# Fitting a nanobody to a glycoside protein

The site on this target, a glycoside protein or possibly one domain of it, poses a mixed chemical problem. Its helices and loops set aromatic rings beside acidic side chains and exposed backbone. A binder has to cover the greasy parts without leaving polar groups buried and unpaired.

Target sequence: MRFPQSVPAWEALLLAAGVRASTAALWAPIFFTTILATSFSKGPGELPDFLSTTLHECGKLERLKESGMYSAARIREIGNSQPVGSRWRSLVPRADALAYNEGAFFEAVYGGRLGNDQPGDGALYPGRGLIMLTGKANYRWQGDRSGQDLVGIPDLAAQPHFALEFALDYWEGRVPDAIIGDAKAIRKIINGGTIGLEDVVSIKAKITRALA

Starting nanobody: DVQLVESGGGLVQPGGSLRLSCAASGFTFELYIMGWFRQAPGKEREFIGAIYPLTGFTYYAISERGRFTISRDNSKNTLYLQMNSLRPEDTAVYYCAAKERGYRNRPNPKSYDYWGQGTLVTVSS

Here is the predicted structure of the unmutated complex.
Amino acid sequence: MRFPQSVPAWEALLLAAGVRASTAALWAPIFFTTILATSFSKGPGELPDFLSTTLHECGKLERLKESGMYSAARIREIGNSQPVGSRWRSLVPRADALAYNEGAFFEAVYGGRLGNDQPGDGALYPGRGLIMLTGKANYRWQGDRSGQDLVGIPDLAAQPHFALEFALDYWEGRVPDAIIGDAKAIRKIINGGTIGLEDVVSIKAKITRALA
Amino acid sequence: DVQLVESGGGLVQPGGSLRLSCAASGFTFELYIMGWFRQAPGKEREFIGAIYPLTGFTYYAISERGRFTISRDNSKNTLYLQMNSLRPEDTAVYYCAAKERGYRNRPNPKSYDYWGQGTLVTVSS
């Protein structure tokens, strides 16, 4: 495998993975300055799984913050497709009040969860970054690890250099070595199931070919 | 034979300004994250801020936001710290440090590969 060791090599890899040209140009120096072959505890062979996973999670670098701007119809559609007792299903009676009200929506979804133990915390700590760091407890954990006040300044989790650094921290801390190479097992770790597996596998194939 | 040499320290009045320089040699300066730290008497070494290679993104310890500015000149292999509105509690030995690019924790002194010997800044009336 040819691990990218220059800004142009990173740009070419991002393009091959399906990142838009202007976005790939912007992010290439960020990837180059943040990721070394030694950034992966089990070696550079982790890169295809890491990159395919993170690109899927962030819409190929087009999303660094979760959107809470849903129509009432969309809230009902998603909620009604979920089991009784699920958080999304519980939003359906309030769909009109939550529609296009991002703060109220995030508070309804995340309030009282993930360490969001104060009023308004759900609205402050929605998903940010490449792997959608979510919830006050997770912001505190990452902030403590990186020496950054993410609880006090949550938008730092969406700053591109930090977003990539925190994605690497999450990957190295949460993805077991034994499952590297197994895209299905990795999806189960990342999202609790297999939603998005086809997209991740498709991106991984493009990355693997570009690195050959 | 990596070398980082700080200069520009000295005595300054409260409310004054000072610009520190760090001359670097023996490594590929433009590929390193450069940082400033300080150590007051009897205290632990404290992170001030860092500047990324290539992109020039800078970030600062929250306590230092707004008074200090980090910059670099890759053509001169030199790192700068502009300090404004100085206070007696800013009295310390100021160190520049370099770490190879990578995602490692930037505020932690143990993550930096190379260090200067420091320059003393004294803020006193």
């Amino acid at each position: 495998m040819r691990f990218p060791q220059s800004v142009p090599a990173w740009e070419a890899l991002l393009l091959a993975a399906g990142v838009r040209a202007s976005t790939a140009a912007l992010w290439a120096p960020i990837f180059f300055t943040t990721i070394l072959a030694t950034s992966f505890s089990k070696g550079p062979g982790e890169l295809p799984d890491f990159l395919s996973t993170t690109l899927h999670e962030c819409g190929k670098l087009e999303r660094l913050k979760e959107s809470g701007m849903y129509s009432a119809a969309r809230i009902r559609e998603i909620g009604n497709s979920q089991p009784v007792g699920s958080r999304w299903r519980s939003l359906v009676p309030r769909a009109d009040a939550l529609a296009y009200n991002e703060g109220a929506f995030f508070e309804a979804v995340y309030g009282g969860r993930l360490g969001n133990d104060q009023p308004g915390d759900g609205a402050l700590y929605p998903g940010r970054g490449l792997i959608m760091l979510t919830g006050k407890a997770n912001y505190r954990w990452q902030g403590d690890r990186s020496g950054q006040d993410l609880v006090g300044i949550p938008d730092l989790a969406a700053q591109p250099h930090f977003a990539l650094e925190f994605a690497l921290d999450y990957w190295e801390g949460r993805v077991p070595d034994a499952i590297i190479g197994d895209a299905k097992a990795i999806r189960k770790i990342i999202n609790g199931g297999t939603i998005g597996l086809e997209d991740v596998v498709s991106i991984k194939a493009k990355i693997t070919r570009a690195l050959a | 034979d990596v070398q980082l040499v700080e200069s520009g320290g000295g005595l300054v009045q409260p409310g004054g300004s000072l610009r520190l320089s760090c001359a670097a040699s023996g490594f590929t300066f433009e590929l390193y994250i450069m940082g400033w730290f300080r150590q007051a008497p009897g205290k632990e070494r404290e992170f001030i801020g860092a500047i990324y290679p290539l992109t020039g993104f800078t970030y600062y310890a929250i306590s230092e936001r707004g008074r200090f500015t980090i910059s670099r000149d890759n053509s001169k292999n030199t790192l700068y710290l502009q300090m404004n509105s100085l206070r007696p509690e800013d009295t310390a030995v100021y160190y520049c440090a370099a770490k190879e690019r990578g995602y490692r924790n930037r505020p932690n002194p143990k993550s930096y590969d190379y260090w200067g010997q420091g320059t003393l800044v004294t803020v006193s009336s």

None of these nanobodies has been made or assayed, so all structures and outcomes are computed. Residues are numbered sequentially along each chain, without an antibody numbering scheme.

## 1. What do Y52F and P107V do together?

The binder's Y52, in CDR2, rests against target H161, and P107, in CDR3, against target G147. The mutant scores above the start and becomes the best design so far. F52 keeps the H161 contact, while V107 only grazes the target. Either mutation could be responsible.

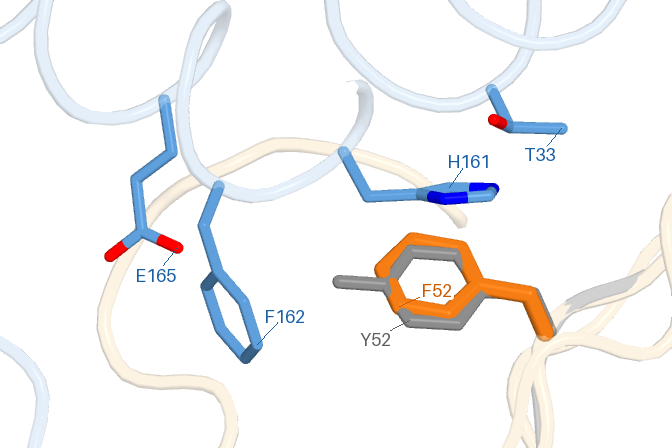
Y52F near target T33, H161, F162 and E165, with the old side chain gray, the new one orange and the target blue. Here and below, any dashes link polar atoms that lie close in one sampled model; a bond that most other predictions lack is treated as absent in the text.

## 2. What does the hydroxyl in F52Y change?

The binder's F52 lies against target H161. Restoring tyrosine is predicted to destabilize the complex, so F52 stays. Y52 still meets H161 and adds a hydrogen bond to target E165, which here may not repay the cost of stripping water from both groups.

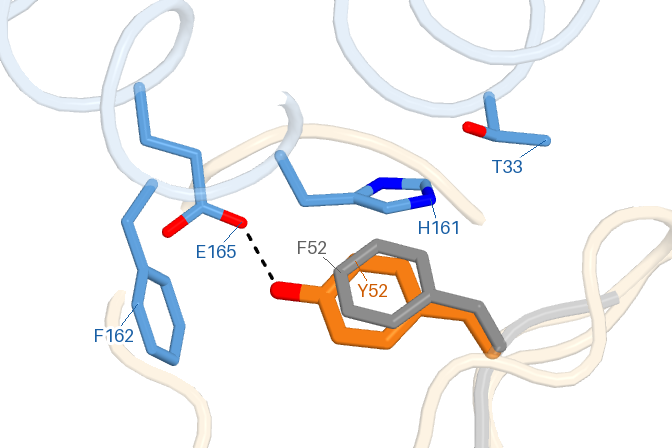
F52Y beside target T33, H161, F162 and E165.

## 3. How do F52Q and Y103E fare?

F52 touches target H161. In CDR3, Y103 makes a backbone hydrogen bond with target T34 and lies across S39, E165, L168 and D169. This mutant scores below the best design so far. Q52 retains H161, but E103 merely brushes target T33, plausibly because the nearby acids repel it.

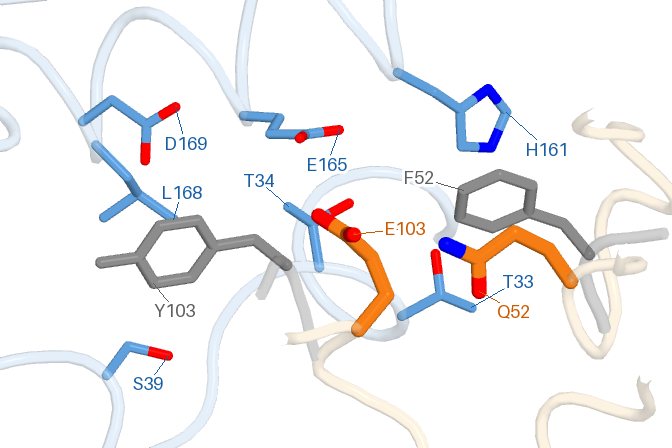
Y103E and F52Q with target T34, H161, E165, L168 and D169.

## 4. What happens with F57I and Y59L?

In CDR2, F57 covers target Q159, H161 and F162, and Y59 also meets F162. The pair is predicted to destabilize the complex severely, leaving no reliable binding pose. Smaller, branched side chains may be poor substitutes for flat rings on this aromatic patch.

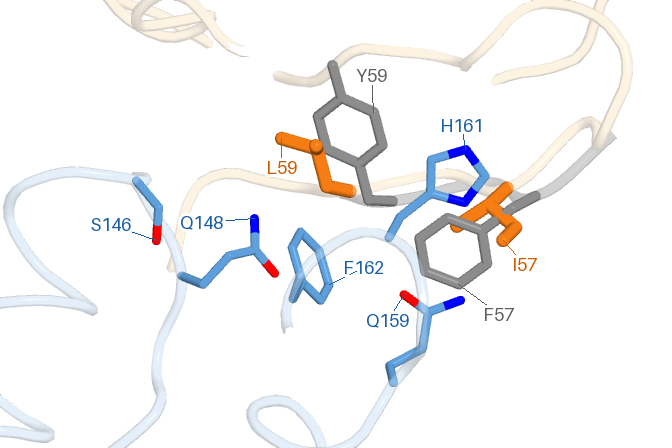
F57I and Y59L near target Q148, Q159, H161 and F162.

## 5. Does S111Y make a difference?

The binder's S111, in CDR3, has no lasting contact with the target. The mutant scores about level with the best design so far and is not kept. Y111 finds no steady partner either, although the binder's V107 now rests on target G147.

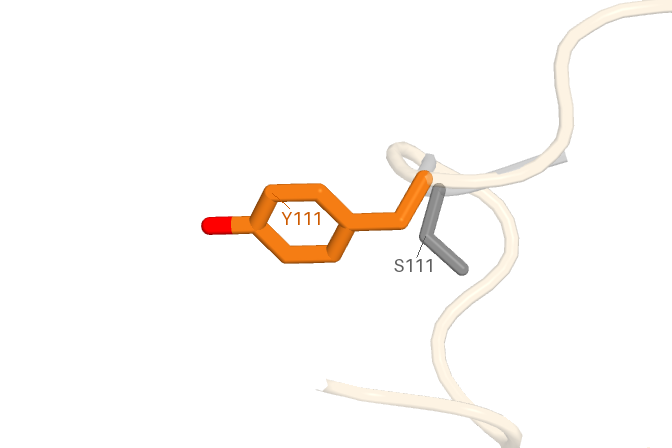
S111Y, with no target residue close enough to draw.

## 6. What does removing a hydroxyl with Y103F do?

Y103 bonds to the backbone of target T34 and contacts S39, E165, L168 and D169. Phenylalanine scores far below the best design so far and keeps no steady hold on the target. The hydroxyl probably secures the ring among these polar residues.

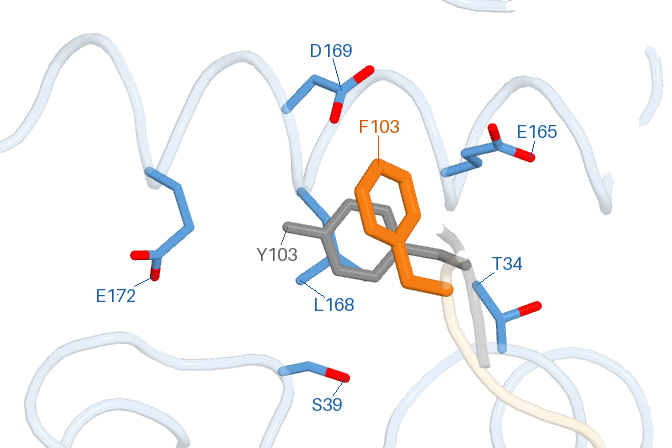
Y103F with target T34, S39, E165, L168 and D169.

## 7. What comes of Y59T with R106K?

Y59 leans on target F162, while R106, in CDR3, hydrogen-bonds to target T34 and forms a salt bridge with E165. Together these mutations are predicted to destabilize the complex greatly. T59 still touches F162 and bonds to target Q148; K106 keeps the salt bridge but loses T34. The missing ring, the loss of arginine's extra hydrogen-bond donors, or both may account for the drop.

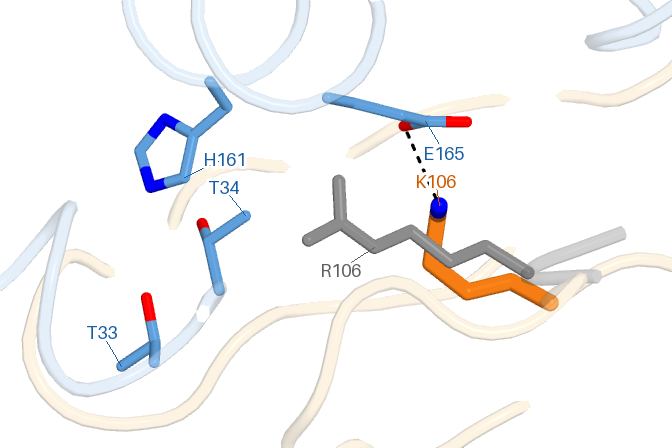
R106K beside target T33, T34, H161 and E165.

## 8. How does the site respond to F52N and G102L?

F52 sits against target H161, and G102, in CDR3, pairs backbone to backbone with target T33. The mutant scores far below the best design so far and cannot be placed with confidence. Leucine may crowd the close backbone approach, though the lost ring at 52 could also contribute.

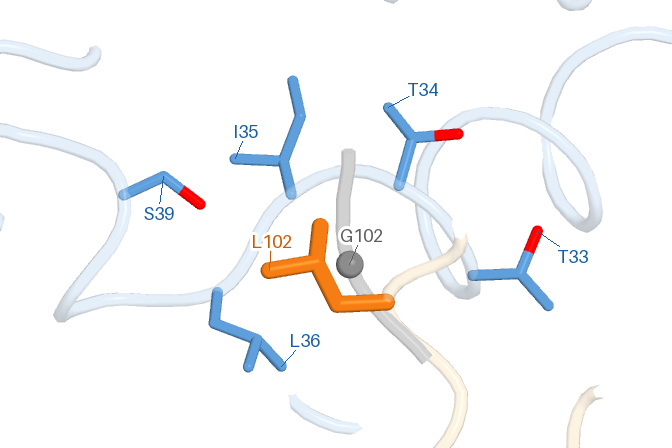
G102L near target T33, T34, I35, L36 and S39.

## 9. What if T55D and R101E add negative charge?

T55, in CDR2, touches target P29 and hydrogen-bonds to H161. R101, in CDR3, lies along target F32, T33 and L36, bonding to the F32 backbone. The two acids are predicted to destabilize the complex sharply, and no dependable pose emerges. Carboxylates are costly to bury and cannot donate hydrogen bonds as arginine does, which may explain why.

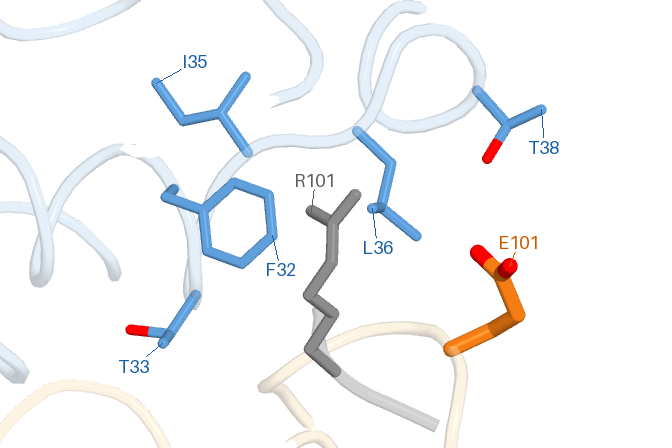
R101E laid onto the earlier design's pose, near target F32, T33, I35 and L36.

## 10. Where do L54Y and Y103Q lead?

L54, in CDR2, nestles against target P29, F32 and T33, while Y103 spans target T34, S39, E165, L168 and D169. The result scores below the best design so far. Y54 trades T33 for target V7, and Q103 loses steady contact. The binder's R104 also nears the like-charged target R145. A loosened CDR3 is a plausible cause, though L54Y may share the blame.

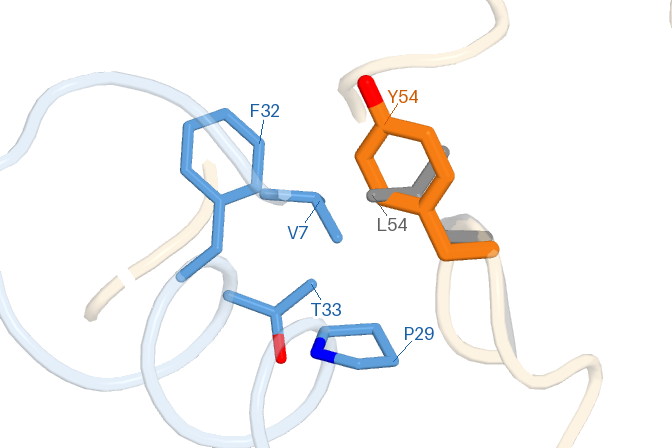
L54Y with target V7, P29, F32 and T33.

## 11. What does F52Y do alongside P53V?

These CDR2 neighbors touch the target at H161 and T33, respectively. The double mutation is predicted to stabilize the complex, and both changes carry forward. Y52 now reaches T33 as well as H161, while V53 has no steady contact. The binder's T55 gains target I30, and its Y59 bonds to the backbone of target S146. Since F52Y alone scores lower, replacing proline may let the loop settle differently around the tyrosine.

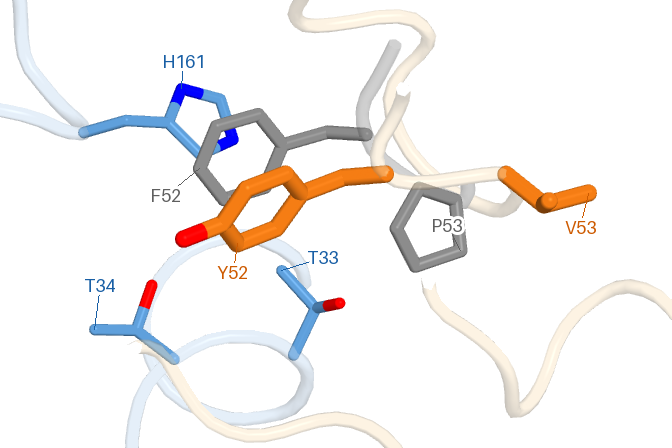
F52Y and P53V beside target T33, T34 and H161.

## 12. How does Y103V compare?

Y103 now lies against target T34, E165 and L168, with its backbone bond to T34 intact. Valine scores far below the best design so far. It touches T34 and E165 but loses L168 and the backbone bond, and CDR2 sheds contacts too. It is probably too short to fill tyrosine's place.

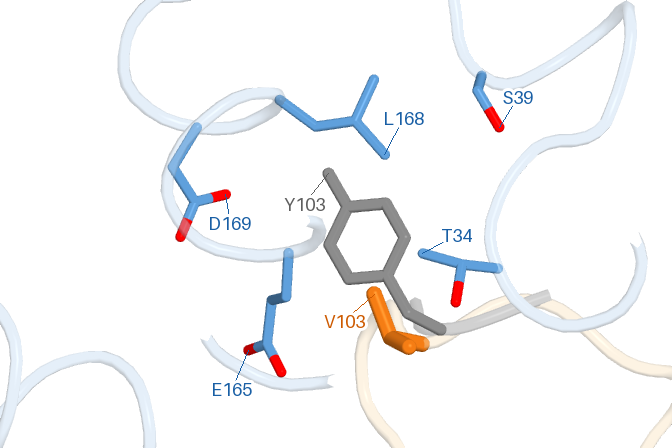
Y103V with target T34, S39, E165, L168 and D169.

## 13. What does S111Y do in this background?

With Y52 and V53 in place, the binder's S111 still lacks a steady target contact. This time the mutant scores above the best design so far and replaces it. Y111 stays off the target, while binder R104 gains a bond to the backbone of target S39 and binder I62 loses target D149. The contacts offer no direct explanation, but tyrosine may influence the shape of CDR3.

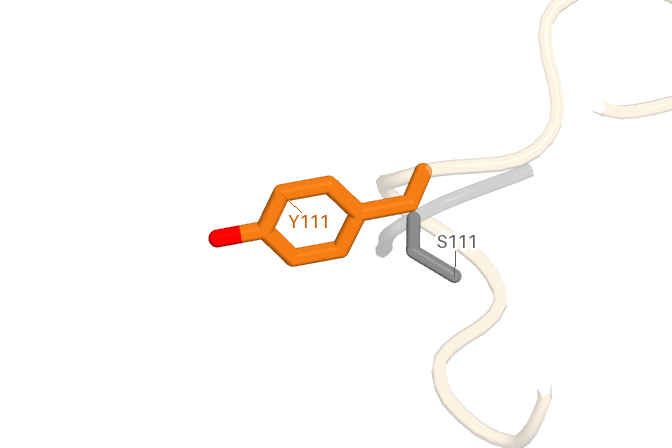
S111Y, with no target residue within drawing range.

## 14. What follows from Y52F and V107P?

Y52 contacts target T33 and H161, whereas V107 has no regular partner. This combination is predicted to destabilize the complex substantially. F52 keeps both contacts and P107 meets target G147, but the binder's T55, Y59 and Y60 lose links to target I30, S146 and Q148, respectively. Either mutation might shift how CDR2 sits.

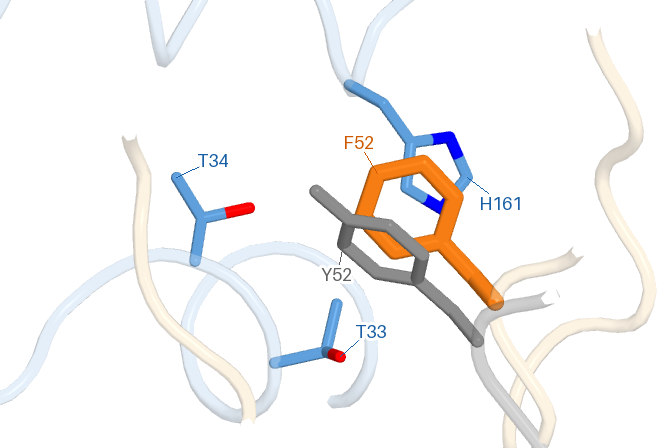
Y52F near target T33, T34 and H161.

## 15. How do F57L and R101K play out?

F57 covers target Q159, H161 and F162. R101 runs along target F32, T33 and L36 and bonds to the backbones of F32 and I35. The mutant scores far below the best design so far, with no trustworthy pose. Keeping hydrophobicity at 57 and charge at 101 seems insufficient, so shape probably matters at one or both.

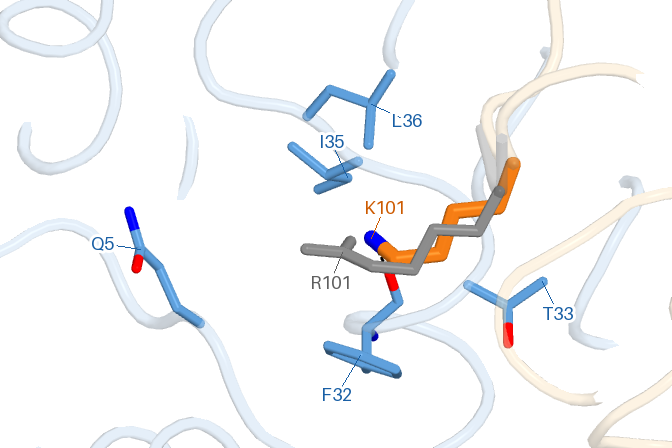
R101K beside target F32, T33, I35 and L36.

## 16. What about L54V with R101W?

L54 rests on target P29 and F32, and R101 holds the backbone at target F32 and I35. The mutations are predicted to destabilize the complex heavily, and the pose becomes uncertain. Valine may fall short of the hydrophobic patch, and tryptophan is unlikely to reproduce arginine's hydrogen bonds.

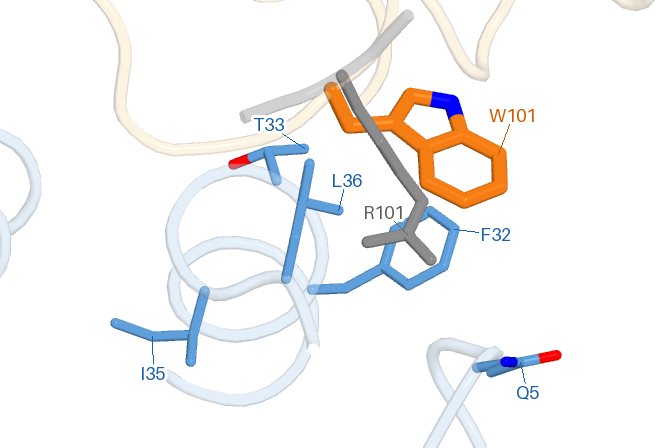
R101W beside target F32, T33, I35 and L36.

## What this target wants from a binder

The best design overall is mutant 13, which scores far above the start. It carries P53V, P107V and S111Y, with position 52 back at tyrosine.

Final sequence: DVQLVESGGGLVQPGGSLRLSCAASGFTFELYIMGWFRQAPGKEREFIGAIYVLTGFTYYAISERGRFTISRDNSKNTLYLQMNSLRPEDTAVYYCAAKERGYRNRVNPKYYDYWGQGTLVTVSS

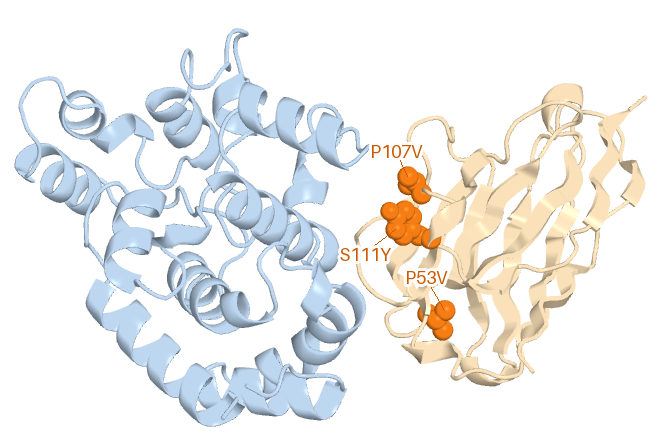
The final complex, with the target pale blue, the binder pale orange and side chains that differ from the start as orange spheres.

In CDR2, the predictions favor aromatic rings at 52, 57 and 59 around target H161 and F162, with L54 and T55 covering the area near target P29. Phenylalanine is preferred at 52 beside proline, but the best combination pairs Y52 with V53.

In CDR3, they favor R101, G102 and Y103 bonding along the target backbone from F32 to I35, and R106 pairing with target E165. The case for Y103 is clearest, because single mutations isolate it, and in the final model it also hydrogen-bonds to target D169. Support for the other three comes from double mutants.

The predictions disfavor replacing the CDR2 rings with smaller side chains, adding acids at 55, 101 or 103, putting bulk at 102, and swapping the arginines at 101 and 106 for lysine, all judged from paired mutations. They favor keeping this contact core while varying positions such as 53, 107 and 111, whose final side chains make no steady target contact and may instead tune the loops.